# Fitting a nanobody to a carrier domain

A largely helical surface that mixes methionines, leucines and aromatic rings with charged side chains poses a double problem: a binder must cover the greasy groups without stranding the charges away from water. The target is a carrier domain-containing protein from an unclassified Pseudoclavibacter, possibly just one domain of it, and the binder is a nanobody. Nothing here is measured, as both structures and outcomes are computed predictions.

Target: MACSRRHIRRAGERSPMFPRDPDISALQQVVATALKNDDPSSIDPAEDVFDQGLDSLSTMEIVQRARDAGYTVTYMDLLEASTLGEWVEVLREHAPSSGV

Starting nanobody: QVQLQESGGGLVQPGGSLRLSCAASGFTDNSDVAGWFRQAPGKEREFVAASVLSDDLTNYADSVKGRFTISTDNAKNTVYLQMNSLNSGDTAVYYCAALLIRPDGDGRYERITYWGQGTQVTVSS

Computed backbone of the complex, before any changes:
Amino acid sequence: MACSRRHIRRAGERSPMFPRDPDISALQQVVATALKNDDPSSIDPAEDVFDQGLDSLSTMEIVQRARDAGYTVTYMDLLEASTLGEWVEVLREHAPSSGV
Amino acid sequence: QVQLQESGGGLVQPGGSLRLSCAASGFTDNSDVAGWFRQAPGKEREFVAASVLSDDLTNYADSVKGRFTISTDNAKNTVYLQMNSLNSGDTAVYYCAALLIRPDGDGRYERITYWGQGTQVTVSS
Repeated sequence: MACSRRHIRRAGERSPMFPRDPDISALQQVVATALKNDDPSSIDPAEDVFDQGLDSLSTMEIVQRARDAGYTVTYMDLLEASTLGEWVEVLREHAPSSGV
Repeated sequence: QVQLQESGGGLVQPGGSLRLSCAASGFTDNSDVAGWFRQAPGKEREFVAASVLSDDLTNYADSVKGRFTISTDNAKNTVYLQMNSLNSGDTAVYYCAALLIRPDGDGRYERITYWGQGTQVTVSS
């Protein structure tokens, strides 16, 4: 069967799977993808993610991707955290038990 | 100022249903997130459900998926938790929570979490 879903998400526009090791570099990539920013290194890990263009909706989409990957993080956990440094700690605390 | 007031708690038999309400004041825009948490005696507070108020993006704890539904009525500034198929493990004080993300006047953002006072749900016999 011809698959229009493949055209939408997989060949050119597929979002990356959520990282198994959520270090700063990995989260810069996650955030850059959410912002459609071609330069992940421009995401400052010490600055508030909302100052860099995220909002509640994009953050909740990131949380859903993490939860789909087995993280137990809640929407409130990541929305309360302001920097990628804080995100690393929260995500590691809520990581899947076997697949990180 | 943001104020949250829960209502709708009570005593219910196993298999029953209950609808919690959380009336909010002071919420200003669609960037706000509302959630429900619960705390049973002797246990840590645990996440139940959350919603972005503007677009119905929702998430649930695994223990309540398929039984609980969070919803909103933006005209009334109210968030609801419909609880079906209740069992004794659902006995807890339920808290409404809201996260506000506000500019702080210095070009940065502040994050403030507000909690309601809690409403008791007891599932017994």

Numbering runs sequentially along each chain, without an antibody scheme. Each trial makes a replacement in the working design, the best so far, and is compared with it. Residues are the nanobody's unless marked as the target's.

## The CDR3 loop

Q: What does p.Arg108His do in CDR3?

A: It ranks about level and is not kept. Arg108 only grazes target Glu47, Asp48 and Asp51, and histidine grazes just Asp51. Arginine's charge apparently contributes little here.

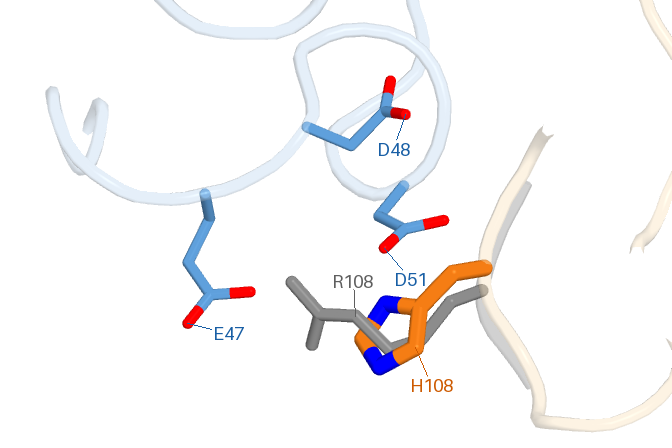
Replacement p.Arg108His near target Glu47, Asp48 and Asp51, with the old side chain gray, the new one orange and the target blue. Throughout, dashed lines are the polar contacts of just the one model drawn; the text goes by what most predictions agree on, which may be fewer bonds.

Q: And p.Arg108Trp?

A: It scores below the working design and has no reliable pose. A position that accepts histidine may still be unsuited to a large, greasy ring beside the target's acids.

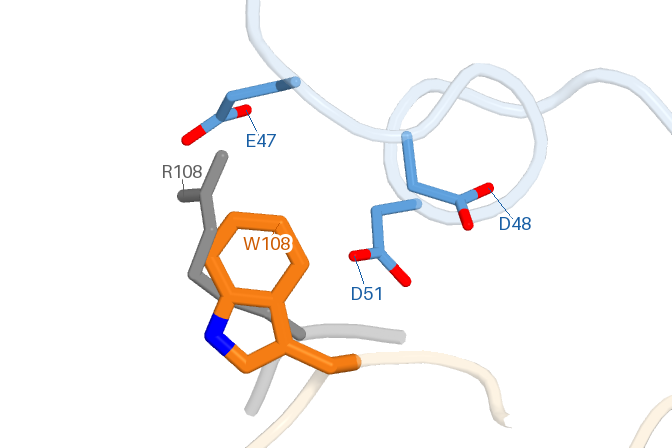
Replacement p.Arg108Trp near target Glu47, Asp48 and Asp51.

Q: How does p.Arg111Leu, also in CDR3, fare?

A: Predicted affinity is lower, and the placement becomes uncertain. Arg111 forms a salt bridge with target Asp48, hydrogen-bonds to the backbone of target Leu79 and Ala81, and packs against target Phe50. Leucine can make neither kind of polar link.

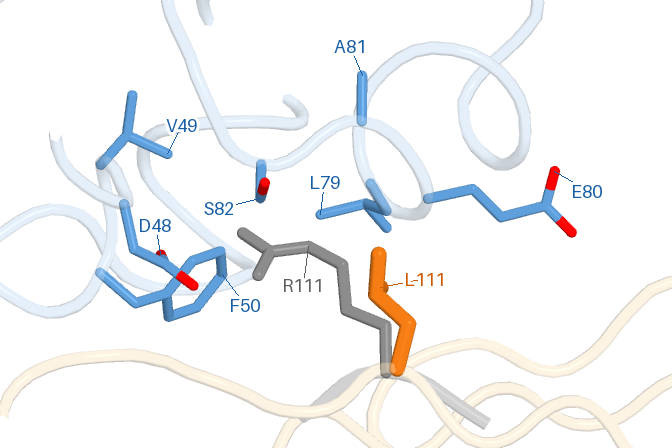
Replacement p.Arg111Leu, overlaid on the earlier pose, with target Asp48, Phe50, Leu79 and Ala81.

Q: What about the polar p.Arg111Gln?

A: It ranks lower, again without a dependable pose. Glutamine can donate hydrogen bonds but is shorter and neutral, so polarity alone seems insufficient.

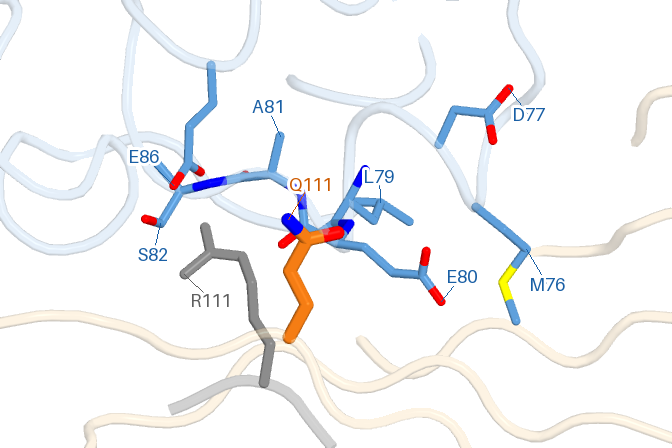
Replacement p.Arg111Gln, overlaid on the earlier pose, with target Leu79, Glu80 and Ala81.

Q: And the branched p.Arg111Ile?

A: This is predicted to impair binding and leaves the pose unresolved. Leucine, glutamine and isoleucine all lack arginine's reach and charge, the likely common cause. Arg111 stays.

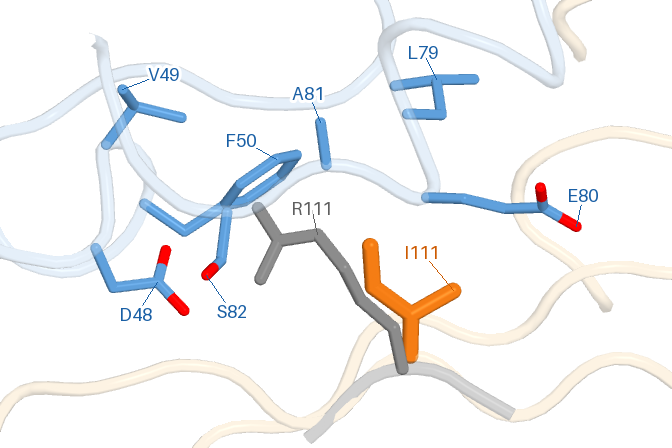
Replacement p.Arg111Ile, overlaid on the earlier pose, with target Asp48, Phe50 and Leu79.

Q: What follows from p.Tyr109Trp in CDR3?

A: The variant ranks higher and becomes the working design. Tyrosine packs against target Phe50 and Asp51, whereas tryptophan packs against target Phe50 and Asp48 and hydrogen-bonds to Asp51. A broad ring bearing an NH donor plausibly suits this part-aromatic, part-acidic patch. Elsewhere, Val33, Gly35 and Phe37 gain contact with target Tyr75, while Leu99 leaves target Met76.

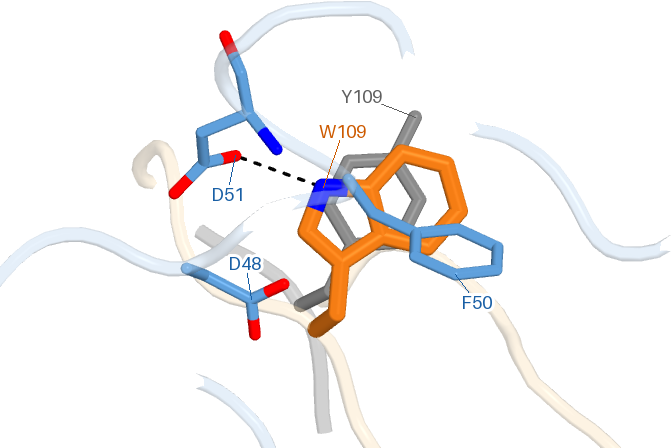
Replacement p.Tyr109Trp with target Asp48, Phe50 and Asp51.

## The helical face and the loops over it

Q: What is the effect of p.Val52Phe in CDR2?

A: It scores far below the working design, and no trustworthy pose emerges. Valine already rests against target Met60, probably leaving too little room for a ring.

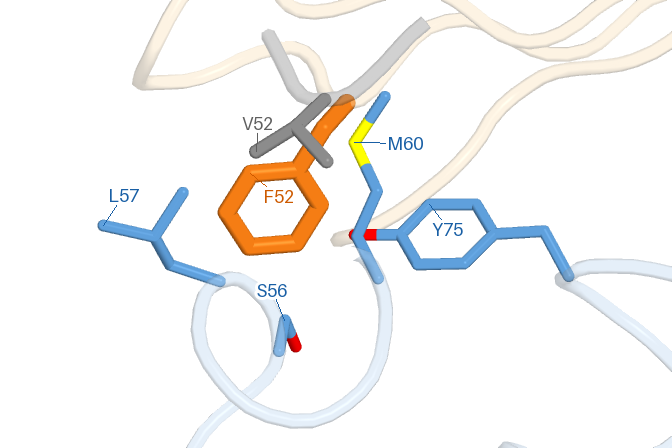
Replacement p.Val52Phe with target Ser56, Leu57, Met60 and Tyr75.

Q: How does p.Ile101Phe compare in CDR3?

A: Predicted affinity is much lower, with the placement in doubt. Isoleucine lies against target Phe50 and Leu79. Phenylalanine is also hydrophobic, so size or shape is the likelier problem.

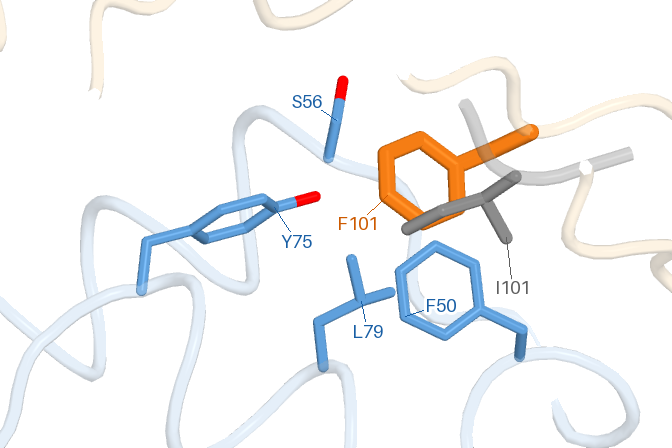
Replacement p.Ile101Phe with target Phe50, Ser56, Tyr75 and Leu79.

Q: What happens with p.Thr113Ile in CDR3?

A: It is predicted to improve binding and is carried forward. Threonine touches target Met76 and hydrogen-bonds to target Glu80. Isoleucine gives up that bond but packs against both and adds target Leu79, suggesting that nonpolar cover is worth more here. Leu99 also gains target Tyr75 and Met76, although Gly35 and Phe37 lose that tyrosine.

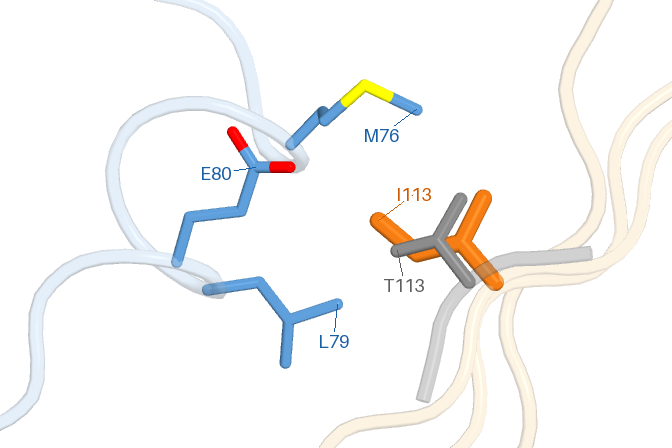
Replacement p.Thr113Ile with target Met76, Leu79 and Glu80.

Q: What does p.Leu100Asn do in CDR3?

A: It ranks far lower. Neither side chain touches the target consistently, and although Asn59 loses target Arg67, the contacts do not explain so large a drop. Leucine may support the loop's own shape.

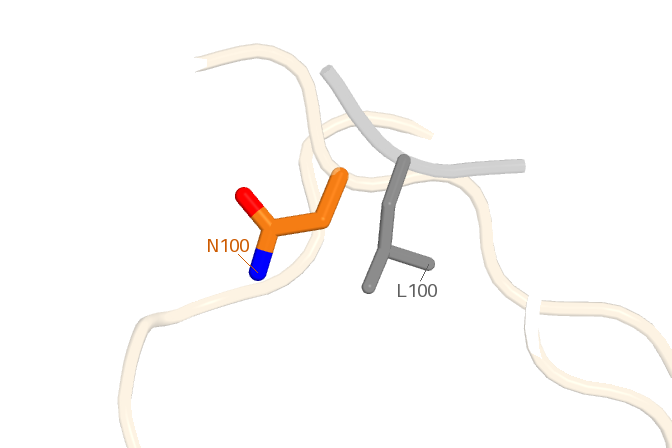
Replacement p.Leu100Asn, with no target residue close enough to draw.

Q: How does p.Val33Leu in CDR1 turn out?

A: It is predicted to impair binding severely and yields no credible pose. Valine packs against target Met60 and Tyr75, where the fit may be too close for an extra carbon and different branching.

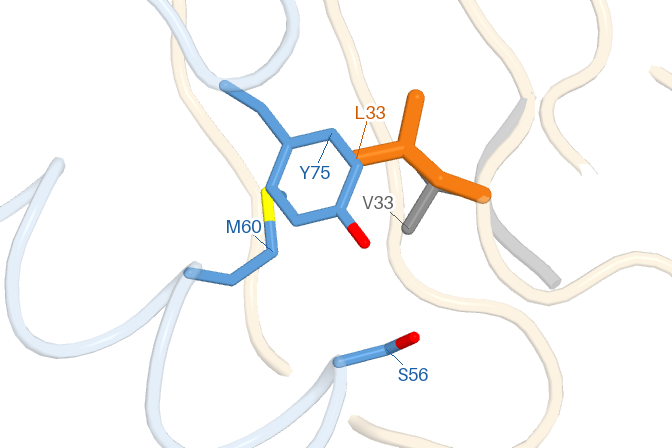
Replacement p.Val33Leu, overlaid on the earlier pose, with target Ser56, Met60 and Tyr75.

Q: What comes of p.Leu57Gly in CDR2?

A: Predicted affinity is far lower, and the pose is unreliable. The nanobody's leucine covers target Met60 and Glu61. Glycine has no side chain to do so and may also loosen the loop.

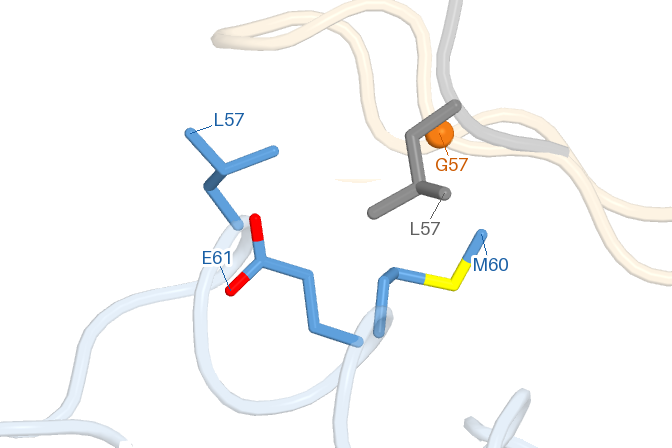
Replacement p.Leu57Gly, overlaid on the earlier pose, with target Leu57, Met60 and Glu61.

## Around target Leu79 and Tyr75

Q: How does p.Arg111Leu behave with Trp109 and Ile113 in place?

A: It scores far below the working design, with no settled pose. Arginine still pairs with target Asp48 and bonds to the backbone of target Leu79, and the changes nearby evidently cannot stand in for these links.

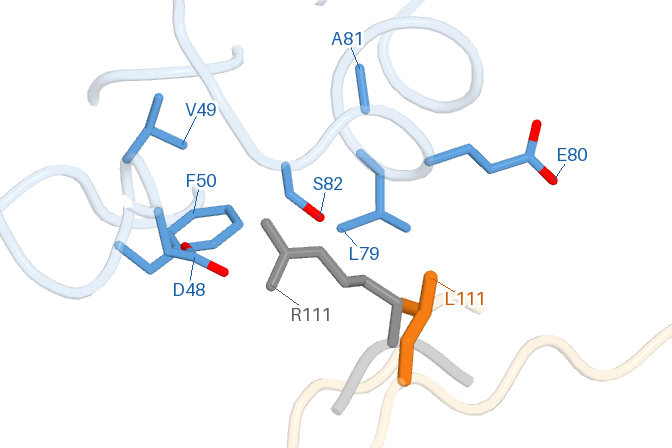
Replacement p.Arg111Leu, overlaid on the earlier pose, with target Asp48, Phe50 and Leu79.

Q: What does p.Leu99Ile change in CDR3?

A: The ranking is essentially unchanged, so leucine stays. Leucine packs against target Tyr75 and Met76, while isoleucine only brushes these and target Leu79. Shifts elsewhere may balance out: target Met76 gains Phe47 but loses Ile113 and Trp115, and Asn59 trades target Arg67 for target Thr74 and the Tyr75 backbone.

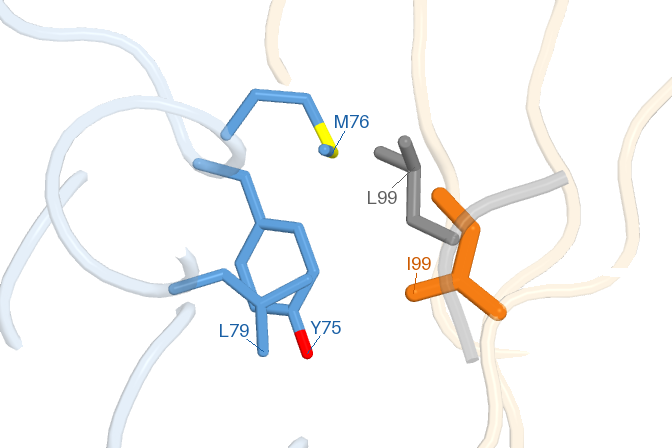
Replacement p.Leu99Ile with target Tyr75, Met76 and Leu79.

Q: What about p.Asn59Gly in CDR2?

A: The variant ranks much lower. Asparagine leans on target Arg67, whereas glycine makes no lasting contact. The Tyr60 backbone bond to that arginine also disappears, and Val33 and Leu99 lose target Tyr75. Despite some new contacts elsewhere, this suggests that Asn59 helps seat the nanobody.

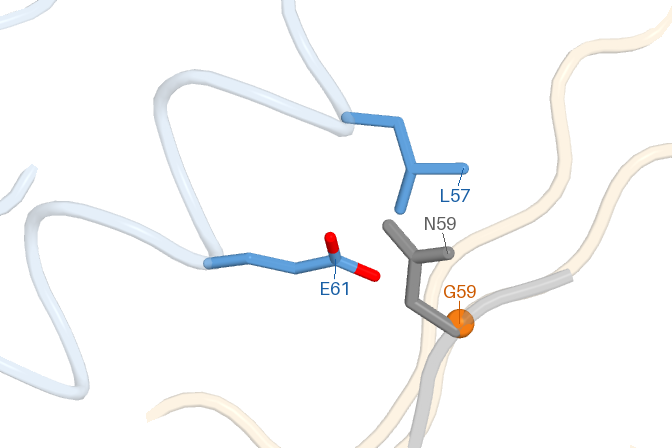
Replacement p.Asn59Gly, with the old binder overlaid on the new pose, near target Leu57 and Glu61.

Q: How does p.Leu99Phe fare in CDR3?

A: It scores above the working design and is adopted. Phenylalanine keeps leucine's packing against target Tyr75 and Met76 and extends it to target Leu79. The ring probably fills hydrophobic space that neither leucine nor isoleucine fully occupies.

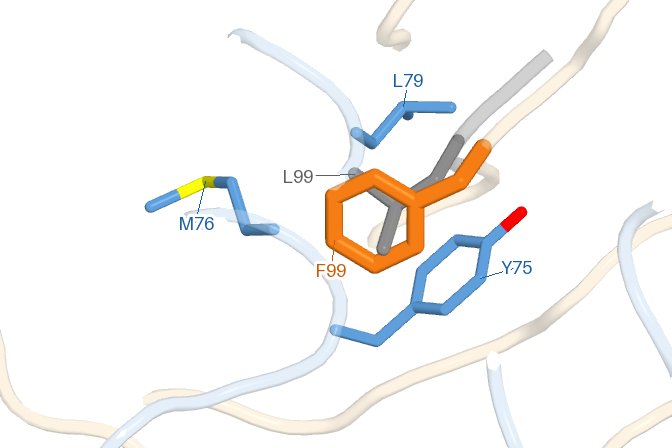
Replacement p.Leu99Phe with target Tyr75, Met76 and Leu79.

Q: What results from p.Ala50Arg in CDR2?

A: Predicted affinity is much lower, and the complex has no dependable arrangement. Alanine sits against target Met60, where a long, charged side chain would probably be crowded and poorly solvated.

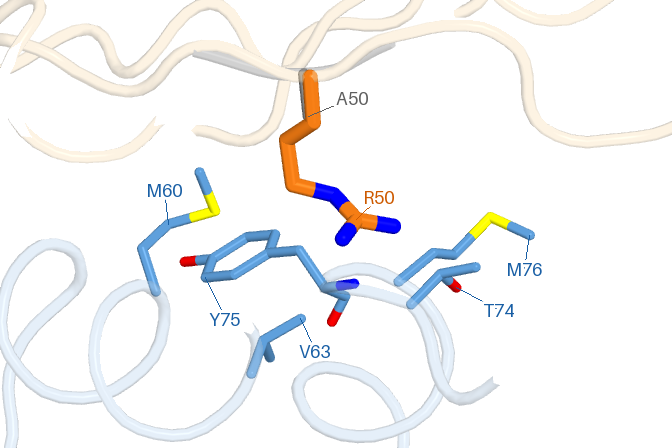
Replacement p.Ala50Arg, overlaid on the earlier pose, with target Met60, Val63 and Tyr75.

## The whole interface

The best design is p.Leu99Phe + p.Tyr109Trp + p.Thr113Ile. It ranks far higher than the starting nanobody, and its interface is predicted with confidence.

Final nanobody: QVQLQESGGGLVQPGGSLRLSCAASGFTDNSDVAGWFRQAPGKEREFVAASVLSDDLTNYADSVKGRFTISTDNAKNTVYLQMNSLNSGDTAVYYCAAFLIRPDGDGRWERIIYWGQGTQVTVSS

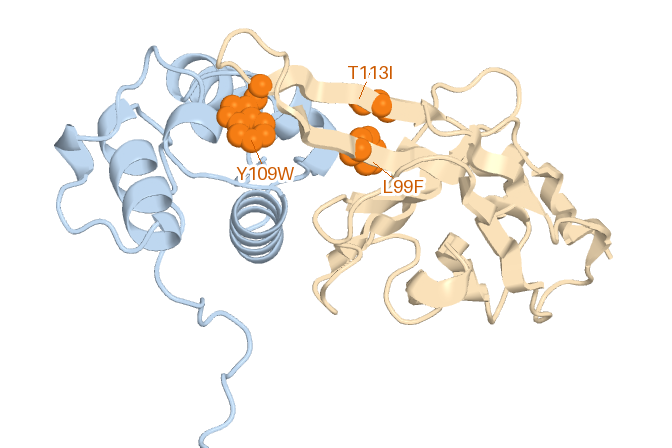
The final complex, with the target pale blue, the nanobody pale orange and the side chains that differ from the start as orange spheres.

The predictions favor generous hydrophobic cover over target Tyr75, Met76 and Leu79, supplied by Phe99 and Ile113, with framework Phe37 and Trp115 also meeting the methionine. Around target Met60 they favor keeping compact Val33, Ala50 and Val52, along with the nanobody's Leu57.

Beside target Phe50, the preferred partners are aliphatic Ile101, a hydrogen-bonding ring at 109 for target Asp51, and Arg111 for target Asp48 and the nearby backbone. Asn59, against target Arg67, and Leu100, despite having no steady target contact, are also worth retaining.

The predictions disfavor extra bulk at 33, 50, 52 and 101, tryptophan at 108, glycine at 57 or 59, asparagine at 100, and a shorter, neutral side chain at 111.